# Substitutions in a nanobody designed against an Oleidesulfovibrio Hpt domain protein

Target, an Hpt domain protein from Oleidesulfovibrio: MATRPMELPVFAPDEAAQHLGLRREDVLYLAGMFLQDVKAWRETLETVAVQPDLLRAAAHRLKGEAANLGAQALRAAAFALESAILSGSCRVQTEELRLALLAELEAFAQEMHDGWQGKEAGVSKVTD

Starting binder, a 112-residue nanobody (VHH): EVQLVESGGGLVQAGGSLRLSCVASGIPLSDNRHAWYRQPPGNERDWVATIIRGIIRAADSVKGRFTVSRDNAKNTLYLQMNSLEPEDTATYYCWDQMDDIWGQGTLVTVSS

This is the structural model for those sequences.
């Protein structure tokens, strides 16, 4: 199992649905669409690693995507990276936060794989 | 800088219609989450409707009467409000989840 922050869930679909005015199956559908993008997100975060403006923009977008999914740990990692870049944090701290963000991206993908069958989430594989 | 500006509010009689606009500046609109909320006088903000990646949902209290749409060429989110009732009186806000930004609000008053 991927490591998670103690206080934030990797995937909280019911809270996201309630907060966003969506059904649980809508959040699962959005999560399934996002899984198709995980490889591209990983590649983006690696490609822009040493380009602060581009890295900030990627973190900003990923923060928004994670919020739609109830991916609270992922969202928090993206927010921390974006905030660090905006405040002029040094390269070492920024790199640590980028790696933490990649780890949370992987944790989300593993959580969806372990509990869900994939790209059509919300259609046929919702339990309970 | 991303900004959202609502317009189109006003005084309308019950049974009437209004269309609210929310113009985004600073970035183009996207398929990311956008929503309308409203704050009745003396109350907290209530969710009204959401549009995200082809999903449109509305609160039960406005379902069938309110419709959300987006015009990417004009960078504008719309709320079409039909069959208005006095309990729809509120300040209406649009919200961009990407940046967690709210507009200033536009007041809708529905009279009997």
């Amino acid at each position: 199992m991927a490591t998670r922050p103690m206080e934030l869930p990797v995937f909280a679909p019911d809270e996201a649905a309630q907060h966003l005015g969506l059904r649980r199956e809508d959040v699962l559908y959005l999560a399934g669409m996002f899984l198709q993008d995980v490889k591209a997100w990983r590649e983006t975060l690696e490609t822009v690693a040493v380009q602060p403006d581009l890295l900030r923009a990627a973190a900003h977008r990923l923060k928004g995507e994670a919020a739609n999914l109830g991916a609270q740990a992922l969202r928090a990692a993206a927010f921390a990276l974006e905030s660090a870049i905006l405040s002029g944090s040094c390269r070492v701290q920024t790199e640590e936060l980028r790696l933490a963000l990649l780890a949370e991206l992987e944790a989300f993908a593993q959580e969806m794989h372990d509990g869900w069958q994939g790209k059509e989430a919300g259609v046929s594989k919702v339990t309970d | 800088e991303v900004q959202l500006v609502e317009s189109g509010g006003g005084l309308v009689q019950a049974g009437g219609s209004l269309r609210l606009s929310c113009v985004a500046s600073g970035i183009p609109l996207s398929d990311n989450r956008h929503a309308w909320y409203r704050q009745p006088p003396g109350n907290e903000r209530d969710w009204v409707a959401t549009i995200i990646r082809g999903i449109i949902r509305a609160a039960d209290s406005v379902k069938g009467r309110f419709t959300v749409s987006r015009d990417n060429a004009k960078n504008t989110l719309y709320l079409q409000m039909n069959s208005l009732e006095p309990e729809d009186t509120a300040t209406y806000y649009c919200w961009d989840q990407m940046d967690d930004i709210w507009g200033q609000g536009t007041l809708v008053t529905v009279s009997s």

The site comprises the target's helical residues His19, Leu20, Asp26, Tyr29, Leu30, Met33, His60, Arg61, Gly64, Glu65, Ala67 and Asn68, and its loop residues Gly21, Leu22 and Arg23. Numbering is sequential along each chain and follows no antibody scheme. All structures are computed, and each effect on binding is a judgment from the predicted interface rather than a measurement. Each step modifies the current lead, the best design so far.

## Step 1: R57Q

Once R57Q is introduced, the nanobody is predicted to bind more weakly. Arg57 in CDR2 lies against target Leu22 and Arg23 and forms a salt bridge with target Asp26. The glutamine variant cannot be placed reliably. Losing the salt bridge and the long side chain probably outweighs any relief of repulsion from target Arg23. The starting design remains the current lead.

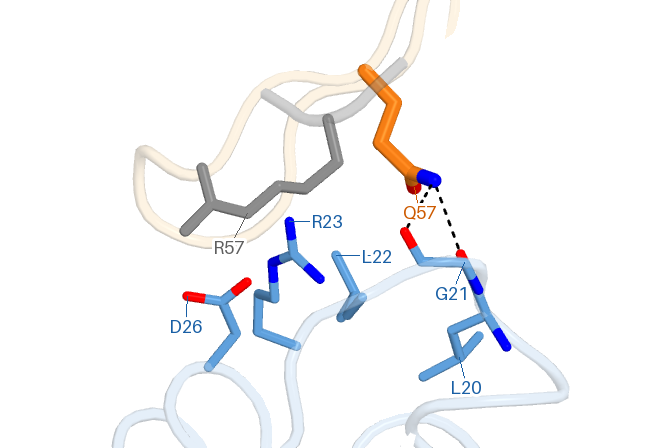
R57Q beside target Leu22, Arg23 and Asp26, with the old side chain gray, the new one orange and target residues blue, as in all close-ups. These views use one predicted model apiece and draw its polar contacts as dashes; the text counts only contacts that most of the models share.

## Step 2: D99Y

In comparison to the current lead, the binder carrying D99Y shows a predicted loss of affinity. Asp99 in CDR3 rests against target His60 and hydrogen-bonds to it. With tyrosine, the binding orientation becomes uncertain. A small carboxylate may suit the histidine better than a bulky ring does, and Asp99 stays.

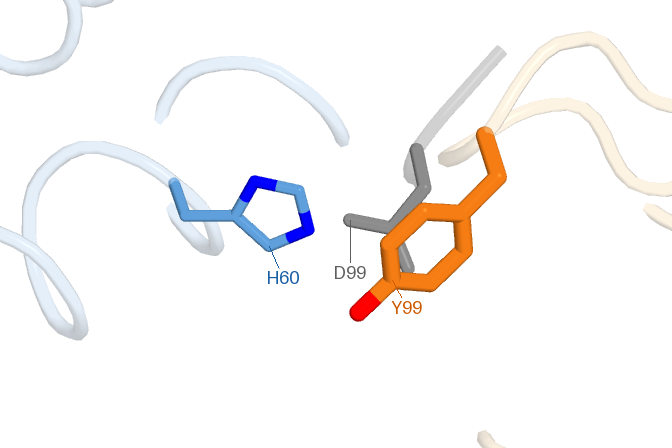
D99Y with target His60.

## Step 3: Q97E and D99G

The modeled complex suggests that Q97E with D99G loosens binding. In CDR3, Gln97 hydrogen-bonds to target Asn68, and Asp99 to target His60. Glutamate cannot donate a hydrogen bond as an amide can, and glycine has no side chain to offer. No dependable structure emerges, and either change could be responsible. Neither is kept.

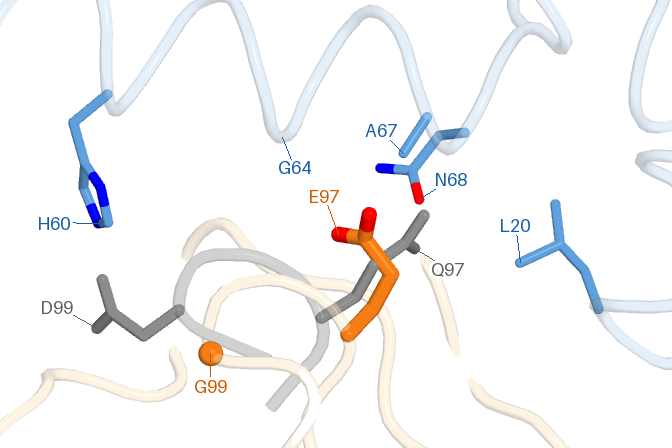
Q97E and D99G near target His60, Gly64 and Asn68.

## Step 4: I55E and M98Q

I55E with M98Q leaves the binder's predicted hold on the target far looser. Ile55 in CDR2 touches target Asp26 and Leu30, while Met98 in CDR3 leans on target Arg61. The variant's contacts cannot be assigned with confidence. Glutamate at 55 would put a negative charge beside an aspartate and a leucine, a plausible penalty, although this step does not separate the substitutions. The pair is discarded.

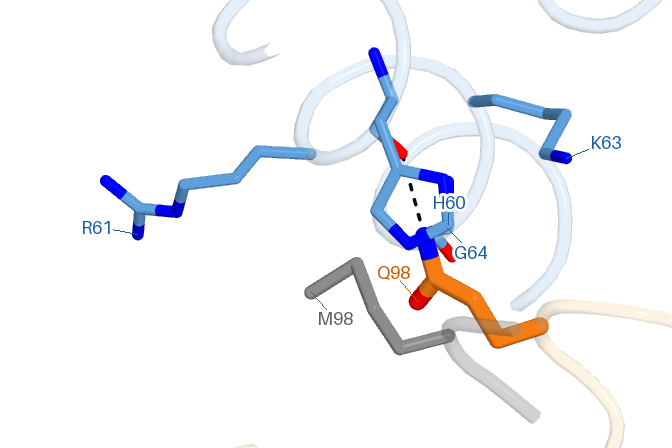
M98Q near target His60, Arg61 and Gly64.

## Step 5: R33Y

If R33Y is introduced, binding is expected to improve greatly. Arg33 in CDR1 only lies against target Leu20, whereas tyrosine keeps that contact and adds a hydrogen bond to the leucine's backbone. Binder Ile52 also gains contact with target Leu22. A neutral, largely hydrophobic side chain probably suits this leucine-rich surface better than a charged one. The variant becomes the current lead.

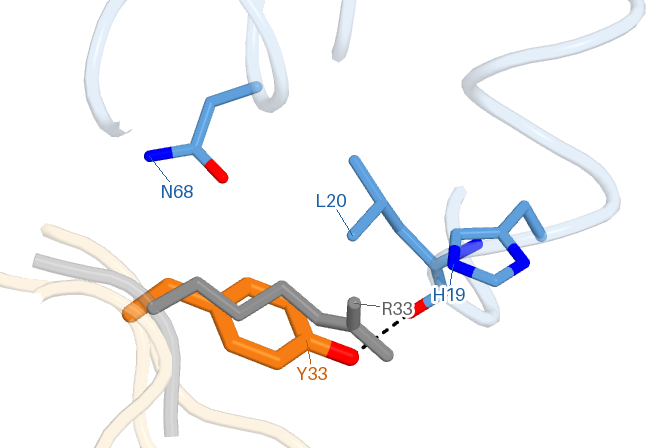
R33Y beside target His19, Leu20 and Asn68.

## Step 6: I52M and I55Y

With I52M and I55Y in place, the nanobody becomes a much weaker binder in the prediction. Both positions are in CDR2: Ile52 meets target Leu22, Leu30 and Asn68, and Ile55 meets target Asp26 and Leu30. The variant finds no well-defined position on the target. A flexible methionine and a large ring may fit less well than the compact isoleucines, which are both retained.

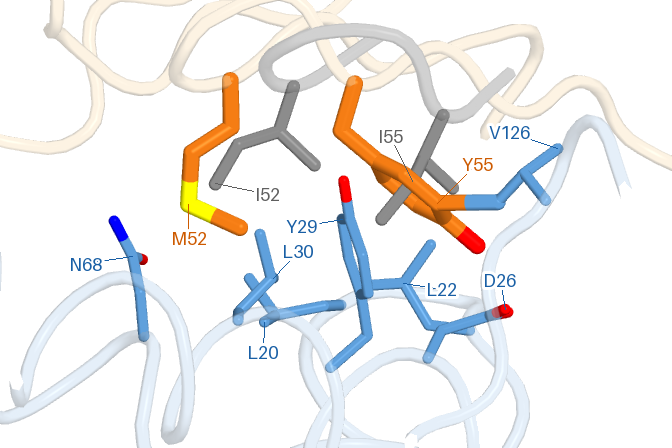
I52M and I55Y near target Leu22, Asp26, Leu30 and Asn68.

## Step 7: I52M and D99A

Relative to the current lead, the binder carrying I52M and D99A shows a large loss of computed affinity. Methionine again replaces the isoleucine facing target Leu22, Leu30 and Asn68, and alanine cannot make the hydrogen bond from binder Asp99 to target His60. The complex is too uncertain to interpret. I52M is common to this step and the previous one but is never tested alone, so its share of the loss is unknown. The current lead stands.

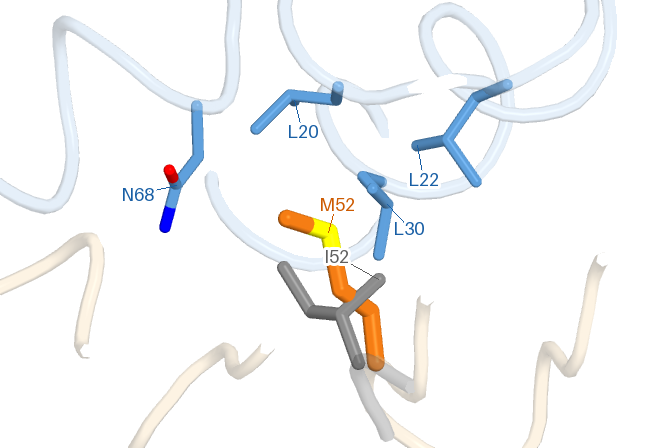
I52M among target Leu20, Leu22, Leu30 and Asn68.

## Step 8: Y33L and R53F

The modeled complex suggests that Y33L with R53F tightens binding. Leu33 gives up the tyrosine's backbone hydrogen bond but still touches target Leu20 and now contacts target Asn68. In CDR2, Phe53 covers target Leu30 and Met33, as Arg53 did. The arginine's initial salt bridge with target Glu65 is already absent from the current lead. Elsewhere, binder Thr50 gains contact with target Leu22, and binder Trp95 with target Leu20.

Better nonpolar packing is a reasonable explanation, although neither substitution can be credited alone. The hydrogen bond from position 33 appears dispensable. Both substitutions are carried forward.

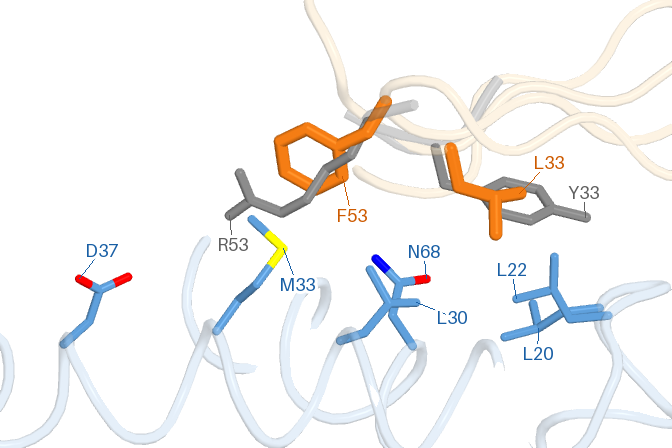
Y33L and R53F with target Leu20, Leu30, Met33 and Asn68.

## Step 9: L33A and R57Y

L33A with R57Y leaves the modeled grip on the target much looser. Alanine removes most of the side chain that meets target Leu20 and Asn68, and tyrosine lacks the charge that pairs binder Arg57 with target Asp26. No reliable arrangement is found. The result agrees with step 1, though lost packing at 33 may also contribute. Leu33 and Arg57 remain.

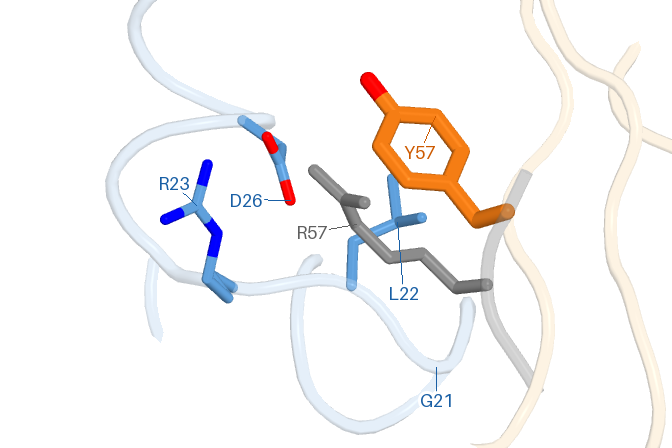
R57Y near target Leu22, Arg23 and Asp26.

## Step 10: N32I and I52T

If N32I and I52T are introduced, binding is predicted to weaken sharply. Asn32 in CDR1 only grazes target Arg61, whereas isoleucine sits against both Arg61 and Glu65 of the target. Thr52 touches target Leu22 instead of Leu30, the partner of Ile52, and binder Met98 loses its contact with target Gly64. The new contacts may be poorly matched, with a hydrophobic group against charged residues and a more polar one against leucine. Neither substitution is adopted.

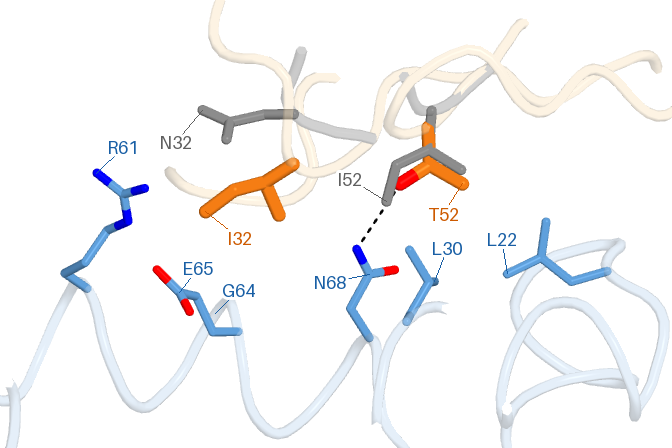
N32I and I52T with target Leu22, Leu30, Arg61 and Glu65.

## Step 11: M98Q

Once M98Q is introduced alone, the nanobody is predicted to bind about as tightly as before. Met98 contacts target Arg61 and Gly64. Glutamine keeps the first, loses the second and hydrogen-bonds to the backbone of target His60, apparently an even trade. This points to I55E as the likelier cause of the loss in step 4, although the background differs. The current lead is unchanged.

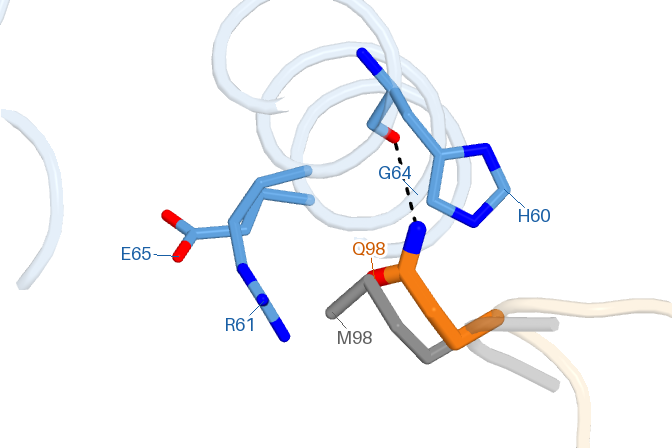
M98Q with target His60, Arg61 and Gly64.

## Step 12: M98Q and D99E

In comparison to the current lead, the binder carrying M98Q and D99E shows a predicted gain in affinity. Gln98 makes the same contacts as in step 11. Glu99 preserves the aspartate's hydrogen bond to target His60 and also packs against that residue, which Asp99 no longer does in the current lead. Because M98Q alone is neutral, the gain points to D99E, at least alongside Gln98. The extra methylene probably lets the carboxylate reach the histidine more comfortably. Both substitutions enter the current lead.

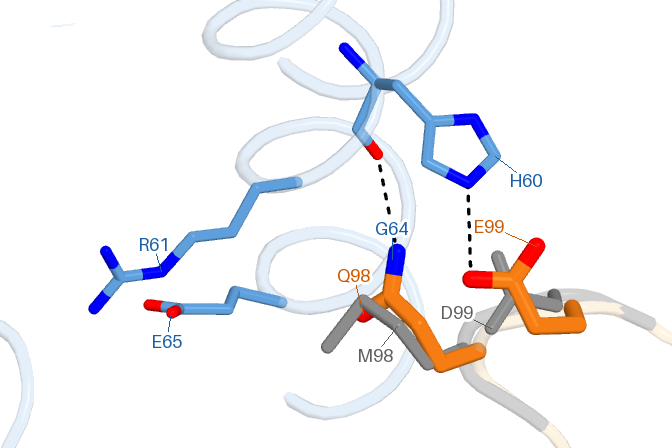
M98Q and D99E beside target His60, Arg61 and Gly64.

## Step 13: P28S and I56V

The modeled complex suggests that P28S with I56V does not appreciably change binding. Neither position 28 in CDR1 nor position 56 in CDR2 touches the target consistently, before or after substitution, which probably explains the tolerance. The pair is not carried forward.

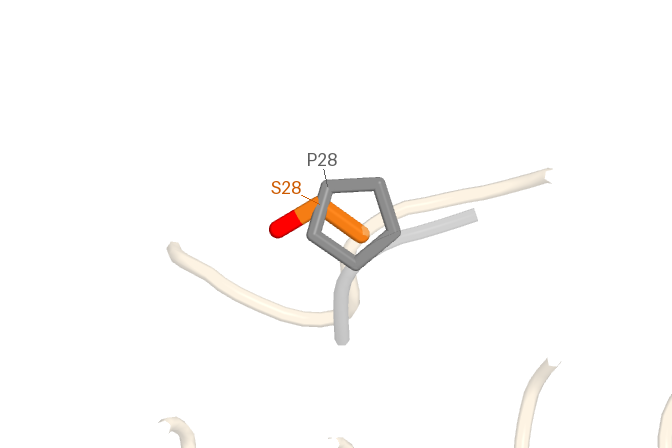
P28S, with no target residue close enough to draw.

## Step 14: D31N

D31N leaves the binder's predicted hold essentially as it was. The substitution removes a negative charge from CDR1, but neither aspartate nor asparagine has a lasting contact with the target here. Asp31 is kept.

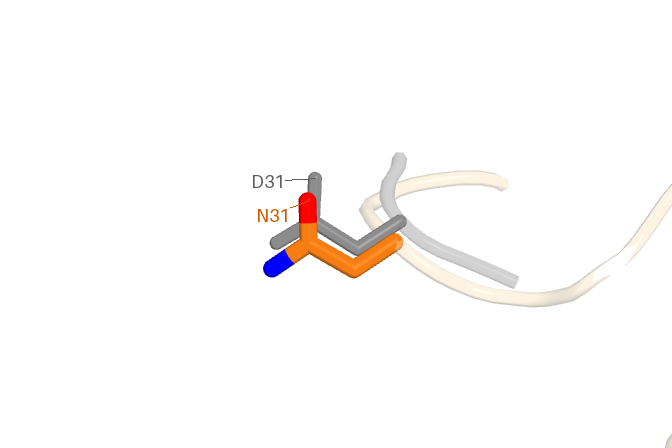
D31N, which has no target residue within drawing range.

## Step 15: H34L

If H34L is introduced, binding is expected to stay about the same. Although it follows the binder's contact residue Leu33 in CDR1, position 34 does not steadily engage the target as histidine or as leucine. The current lead retains His34.

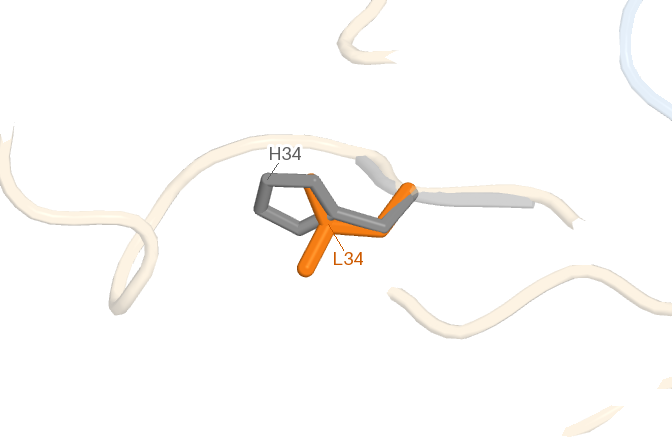
H34L, with no target residue near enough to show.

## Step 16: L33V and T50I

With L33V and T50I, the nanobody becomes a far weaker predicted binder. Leu33 contacts target Leu20 and Asn68, while Thr50 in CDR2 touches target Leu22 and hydrogen-bonds to the backbone of target Leu20. The variant cannot be positioned with confidence. Valine has less reach than leucine, and isoleucine lacks threonine's hydroxyl, so either could undermine the interactions around target Leu20. Neither is kept.

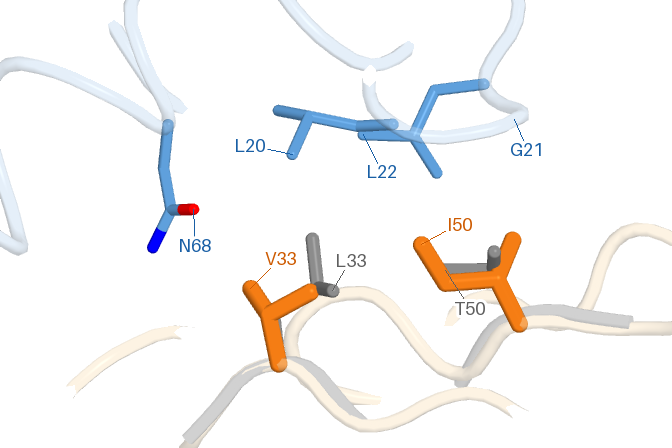
L33V and T50I, laid onto the earlier design's pose, near target Leu20, Leu22 and Asn68.

## Final design

The best design overall is the one from step 12: EVQLVESGGGLVQAGGSLRLSCVASGIPLSDNLHAWYRQPPGNERDWVATIIFGIIRAADSVKGRFTVSRDNAKNTLYLQMNSLEPEDTATYYCWDQQEDIWGQGTLVTVSS

It differs from the starting binder by R33L, R53F, M98Q and D99E. Its predicted binding is far stronger, and its interface is modeled with confidence.

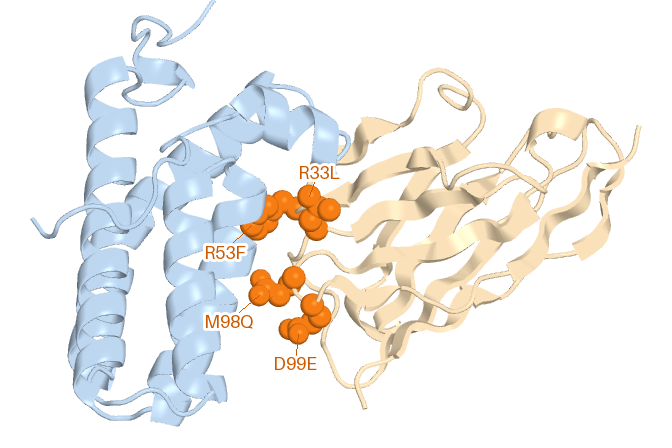
The whole final complex, with the target pale blue, the binder pale orange and side chains that differ from the start as orange spheres.

## What the target wants from a binder

The predictions favor nonpolar coverage of target Leu20, Leu22, Leu30 and Met33. Binder position 33 does best with a sizeable uncharged side chain, either tyrosine or, together with Phe53, leucine. Ile52 and Phe53 cover target Leu30, and Ile55 sits nearby against target Asp26. Binder Trp47 and Trp95, never varied, rest on target Gly21 and Leu20, respectively.

Around this patch, the models favor specific polar partners: binder Thr50 for the backbone of target Leu20, Arg57 for target Asp26, and Gln97 for target Asn68 and the Gly64 backbone. Target His60 appears to prefer a carboxylate at binder position 99, ideally glutamate alongside Gln98, while position 98 otherwise accepts methionine or glutamine.

The predictions argue against replacing binder Arg57 with a neutral residue or removing the acid at 99. They also disfavor shortening Leu33, making position 32 hydrophobic, and exchanging Thr50, Ile52, Ile55 or Gln97, although that evidence comes only from paired substitutions. The changes tried at binder positions 28, 31, 34 and 56, which lack stable target contacts, offer no predicted benefit.